The target is a DUF3343 domain-containing protein from Budviciaceae.

Target sequence: MNPVDYQFLFYTPLGVILLKKQLMLKGIEFCVMDAPRQLSAECGMSVRFSLTKDEGYRSLINPQVSAVYRVECERYISLWQDSQ

Starting minibinder: EEFEELFRELAAESPEFARIVREIRRRAEEIFRREGIHSERDRRRIYRQLFREYSSEFRRVLMQ

Computed backbone of the complex, before any changes:
Amino acid sequence: MNPVDYQFLFYTPLGVILLKKQLMLKGIEFCVMDAPRQLSAECGMSVRFSLTKDEGYRSLINPQVSAVYRVECERYISLWQDSQ
Amino acid sequence: EEFEELFRELAAESPEFARIVREIRRRAEEIFRREGIHSERDRRRIYRQLFREYSSEFRRVLMQ
Repeated sequence: MNPVDYQFLFYTPLGVILLKKQLMLKGIEFCVMDAPRQLSAECGMSVRFSLTKDEGYRSLINPQVSAVYRVECERYISLWQDSQ
Repeated sequence: EEFEELFRELAAESPEFARIVREIRRRAEEIFRREGIHSERDRRRIYRQLFREYSSEFRRVLMQ
């Protein structure tokens, strides 16, 4: 089992609330935190959580999500960007 | 339409969210009427701007 850490960025705080609700329904632990300084975000809040390799992050993308990154220690690897 | 469902969900989360969402909705509707905003793209832009204006209030509730 190799869990993968994700960082979701948003356009507005609404996205944070929506993702939080989805993760709670799925029983997934998460953390709401300041958007990492090295990442450009329109909303100053972000959500960090882990998924196992059999779970897909794409189903968690709502219209308020601006970007998704995979987190490796102190590095952020871009996985998805909204095409504004 | 998309935001109306989300507003209902937010209002159910807490009285503080309900108050903030109600204010945002009122301000958005006034802007839509005053400036003749009808497209979904323009409405979404205005809602995003308004939600960002209230970030401090959302942050306090979400990051406690």

All the structures and changes in binding described here are predicted by computation, and none has been measured.

The first mutant, E9W, leaves the modelled interaction about as strong as in the starting design. Glu9, on the binder's first helix, forms a salt bridge with the target's Lys21, and tryptophan lies against that lysine instead. The two kinds of contact seem to be worth about the same, and Glu9 stays.

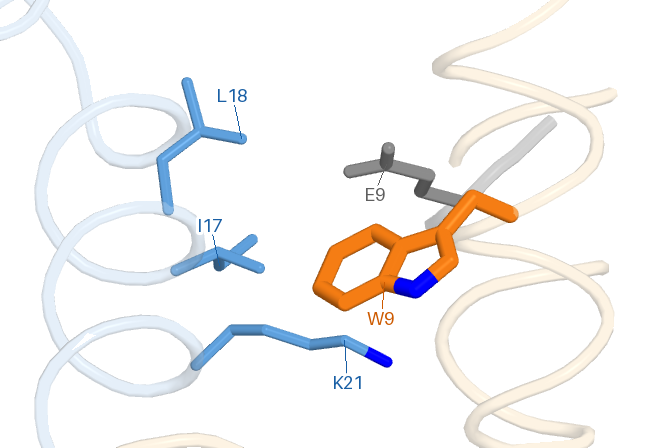
E9W is shown with the old side chain in gray, the new one in orange, and the target's Ile17, Leu18 and Lys21 in blue. Each close-up shows one of several predicted models, with close polar atoms joined by dashes; the text follows the consensus of the predictions, so the two can differ.

With E9L, the modelled interaction is again essentially unchanged. Leucine gives up the salt bridge to the target's Lys21 and finds no lasting partner, which suggests that the bridge contributes little.

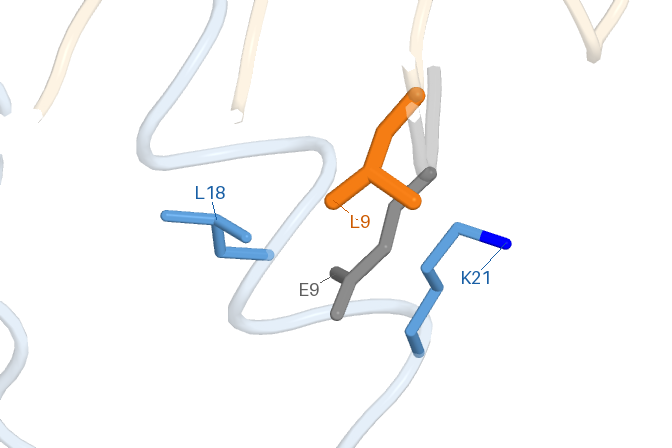
E9L is shown beside the target's Leu18 and Lys21.

L6F, also in the first helix, makes no real difference to the modelled interaction. Phenylalanine rests on the target's Leu14 and Leu18 just as leucine does, while the binder's Phe51 loses touch with Leu14. The larger side chain may simply redistribute the packing.

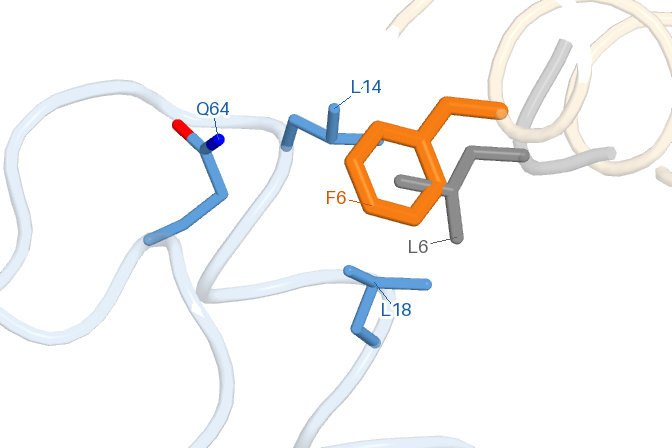
L6F is shown with the target's Leu14, Leu18 and Gln64.

In the second helix, F17Y holds the modelled interaction level. Either ring sits against the target's Ile17, and the added hydroxyl picks up no hydrogen bond across the interface.

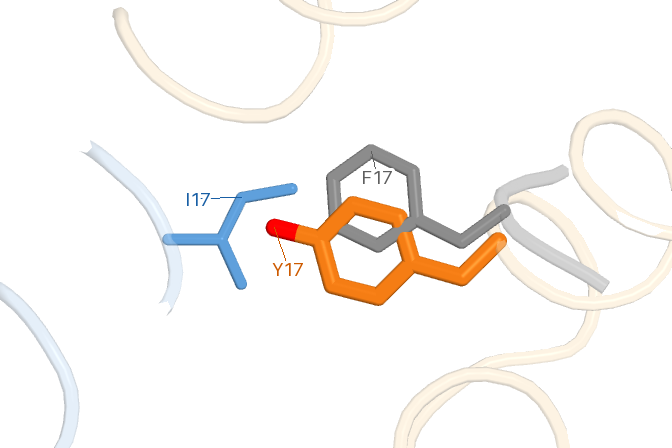
F17Y is shown next to the target's Ile17.

The modelled interaction also stays much the same with M63W, near the end of the third helix. Tryptophan covers the same target strand residues as methionine, Val32, Met33 and Met45, so its extra bulk reaches nothing new.

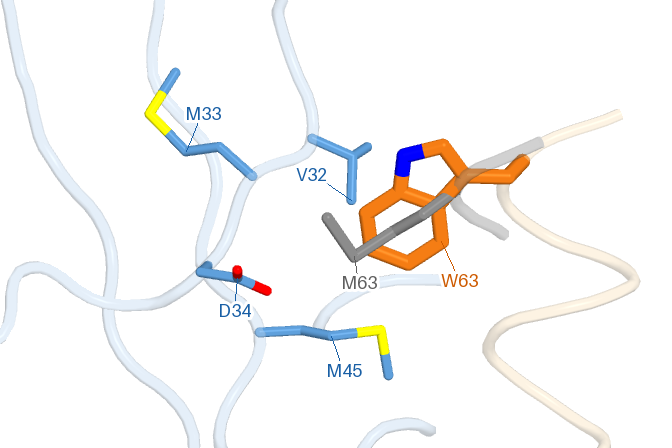
M63W is shown with the target's Val32, Met33, Asp34 and Met45.

L62K weakens the modelled interaction. The binder's Leu62, in the third helix, nestles against the target's Val16, Ile17 and Met45, whereas the lysine mutant cannot be placed reliably on the target. The likely cause is the cost of burying a charge among hydrophobic side chains.

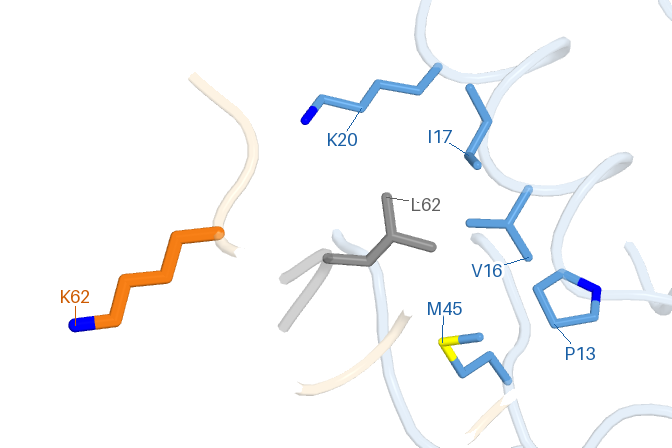
L62K is laid onto the earlier design's pose, among the target's Pro13, Val16, Ile17, Lys20 and Met45.

After M63Y, the modelled interaction is about where it began. Tyrosine keeps methionine's contacts with the target's Val32, Met33 and Met45, and adds hydrogen bonds to the backbone of Met33 and Asp34 and to the Asp34 side chain. These may only repay the cost of stripping water from the polar groups.

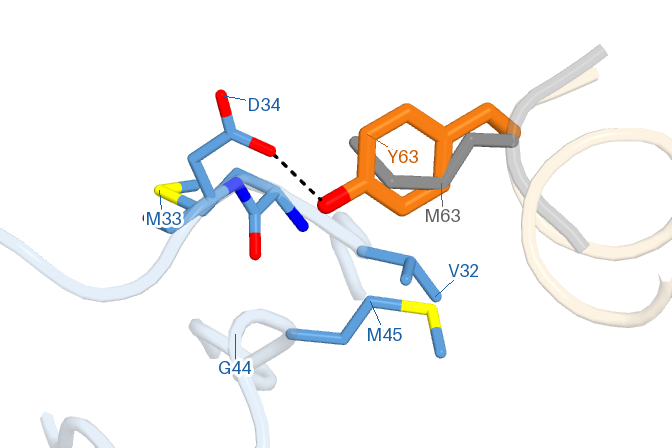
M63Y is shown with the target's Val32, Met33, Asp34, Gly44 and Met45.

E2Q has no appreciable effect on the modelled interaction. Glu2, at the start of the binder's first helix, only grazes the target's Pro63, and glutamine makes no persistent contact, so there is little to lose. The starting sequence remains the best design so far.

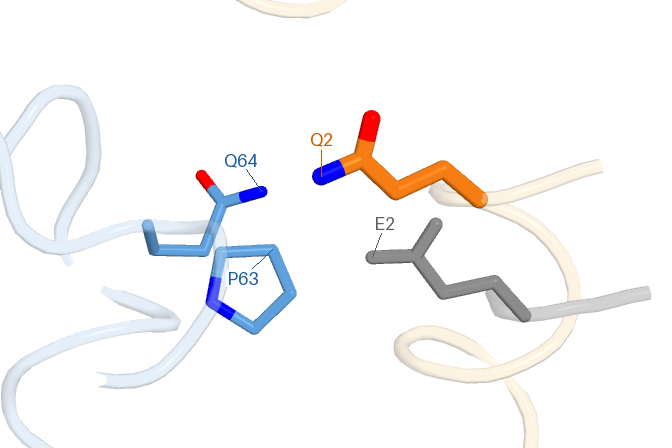
E2Q is shown near the target's Pro63 and Gln64.

With R59I, in the third helix, the modelled interaction gets stronger. Arginine forms a salt bridge with the target's Asp34 and leans on Met45. Isoleucine gives up the charge pair but fits against Val32, Met33, Asp34 and Met45, so a compact hydrophobic side chain appears to suit this strand surface better.

The binder also shifts on the target. Its Leu6 exchanges the target's Leu18 for Thr12, its Leu10 exchanges Ile17 for Pro13, its Glu9 reaches Leu14, and its Arg48 leaves Thr12. The gain may therefore reflect the new seating as well as the local packing. R59I is carried forward.

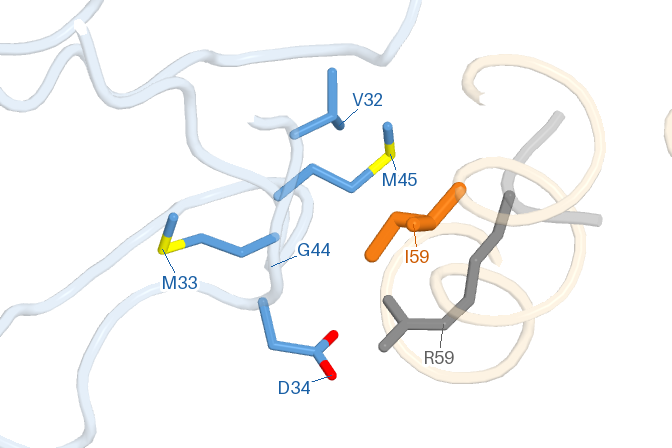
R59I is shown with the target's Val32, Met33, Asp34, Gly44 and Met45.

On this background, L62W makes the modelled interaction much weaker. The binder's Leu62 now touches the target's Val16 and makes a backbone hydrogen bond to Lys20. With tryptophan no dependable binding arrangement emerges, probably because the indole is too large for the site.

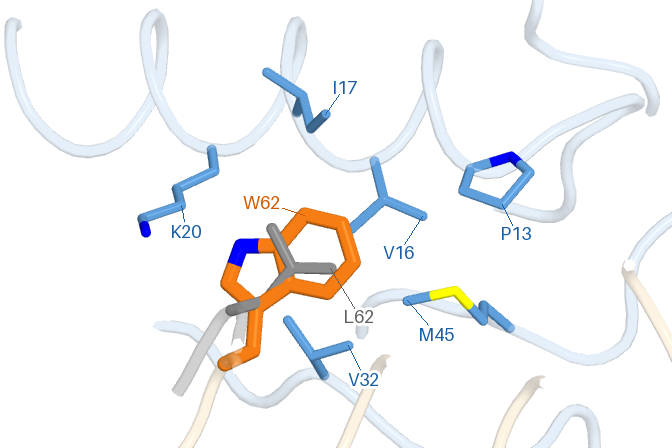
L62W is shown among the target's Pro13, Val16, Ile17, Lys20, Val32 and Met45.

The modelled interaction weakens sharply with F51L as well. In the best design so far, this third-helix phenylalanine lies against the target's Pro13 and Cys43, and without it the binder's position becomes uncertain. Leucine is also hydrophobic, so the ring's reach or flat face is presumably what matters.

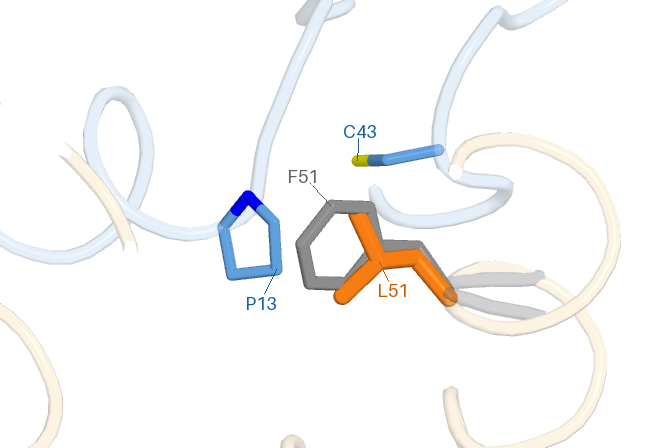
F51L is laid onto the earlier design's pose, beside the target's Pro13 and Cys43.

Back in the first helix, L10M strengthens the modelled interaction. Methionine retains leucine's contacts with the target's Pro13 and Leu14 and extends to Ile17, while the binder's Phe51 gains a contact with the target's Thr12. A longer, flexible side chain may follow the surface of this target helix more closely. This mutant, carrying R59I and L10M, becomes the best design so far.

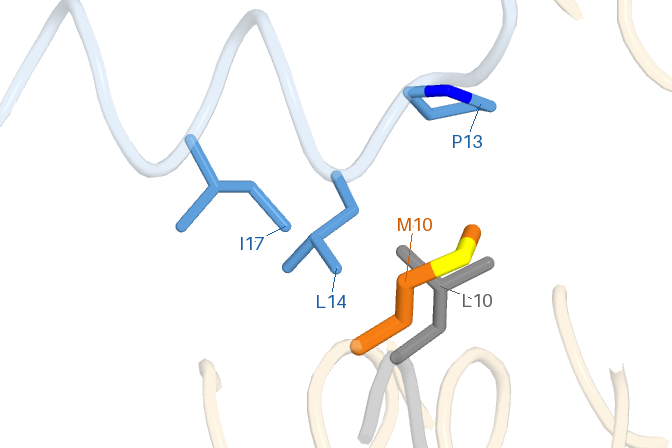
L10M is shown with the target's Pro13, Leu14 and Ile17.

L62F gives a weaker modelled interaction. Phenylalanine preserves leucine's contacts with the target's Val16 and Val32 and the backbone hydrogen bond to Lys20, and even adds Ile17 and Met45. The contacts alone do not explain the loss, though the ring may crowd a space that leucine fits comfortably.

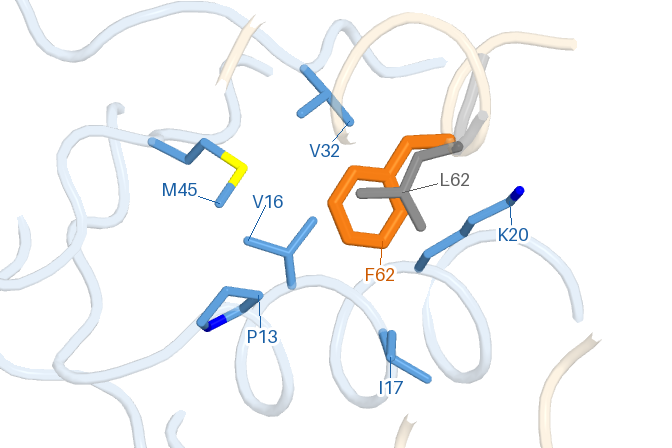
L62F is shown among the target's Pro13, Val16, Ile17, Lys20, Val32 and Met45.

When L62W is tried with the binder's Met10 in place, the modelled interaction again gets far weaker. Leucine's fit against the target's Val16 and Val32 gives way to a complex with no well-defined arrangement. A size limit would account for tryptophan doing more harm than phenylalanine, and leucine is retained.

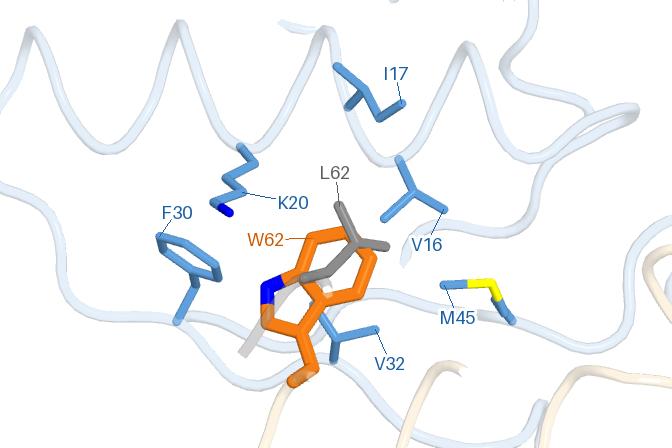
L62W is shown with the target's Val16, Ile17, Lys20, Phe30, Val32 and Met45.

The reversion I59R greatly weakens the modelled interaction. Arginine recovers its salt bridge with the target's Asp34 and still touches Met45, but loses Val32 and Met33. The binder shifts again: its Phe3, Leu6 and Arg48 return to the target's Leu14, Leu18 and Thr12, respectively, and the first-helix contacts that came with R59I disappear. This supports the idea that position 59 governs how the whole binder sits. Isoleucine stays.

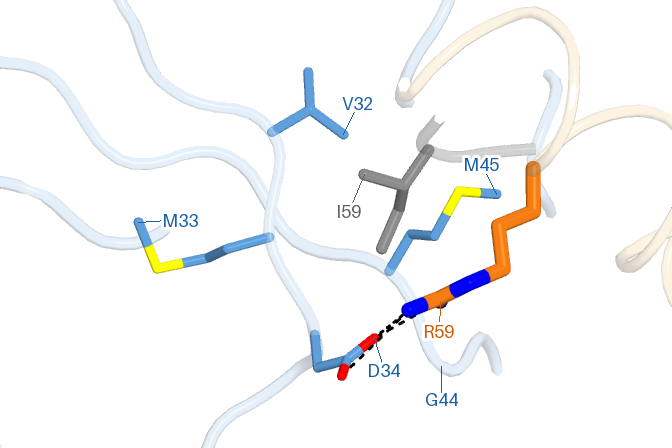
I59R is shown with the target's Val32, Met33, Asp34, Gly44 and Met45.

R48K, in the third helix, leaves the modelled interaction roughly unchanged. Lysine lies along the target's Glu42 and forms a salt bridge with it, just as arginine does, so either long, positive side chain seems to serve. The binder keeps Arg48.

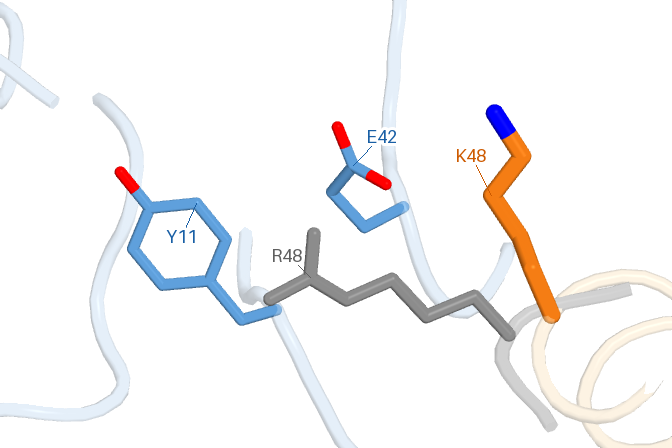
R48K is shown beside the target's Tyr11 and Glu42.

With E13Y, in the first helix, the modelled interaction grows stronger. Glutamate touches the target's Ile17 and pairs with Lys21, whereas tyrosine stays on Ile17 and hydrogen bonds to Lys20. The ring plausibly covers the hydrophobic isoleucine better while still offering a polar group to a lysine. The mutation is kept.

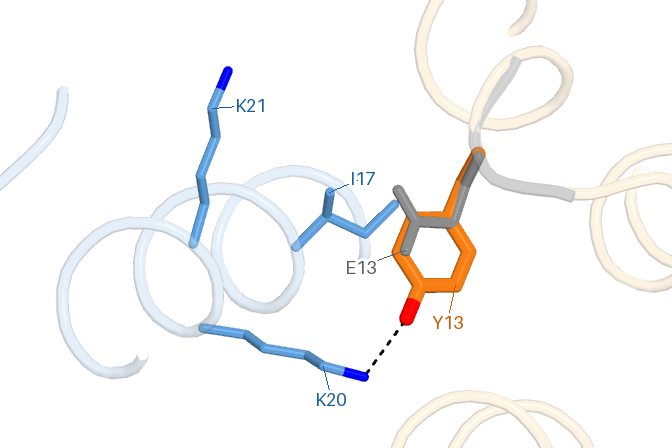
E13Y is shown with the target's Ile17, Lys20 and Lys21.

The best design overall combines L10M, E13Y and R59I. Its modelled interaction is far stronger than that of the starting design, and its interface is predicted with confidence.

Final sequence: EEFEELFREMAAYSPEFARIVREIRRRAEEIFRREGIHSERDRRRIYRQLFREYSSEFIRVLMQ

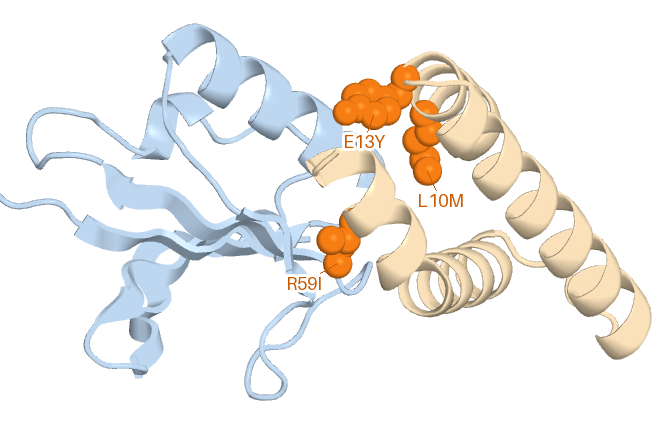
The whole final complex is shown with the target in pale blue, the binder in pale orange, and the side chains that differ from the start as orange spheres.

Against this target, the predictions favor well-fitted hydrophobic packing on both the helix bearing Pro13, Leu14, Val16 and Ile17 and the strand surface around Val32, Met33 and Met45. Facing the helix, they favor a flexible methionine at binder position 10 and a tyrosine at 13, accompanied in the final model by the binder's Leu6, Phe17 and Phe58. Facing the strands, they favor a compact, branched isoleucine at 59, with leucine at 62 spanning helix and strands. Binder position 51 does much better with phenylalanine than with leucine against the target's Pro13 and Cys43, while position 48 accepts either arginine or lysine opposite the target's Glu42.

Binder positions 2, 6, 9, 17 and 63 tolerate the substitutions tried, although all of those precede the shift in seating. The predictions argue against lysine or a bulky ring at 62, against trimming Phe51 to leucine, and against arginine at 59, even though it offers a salt bridge to the target's Asp34.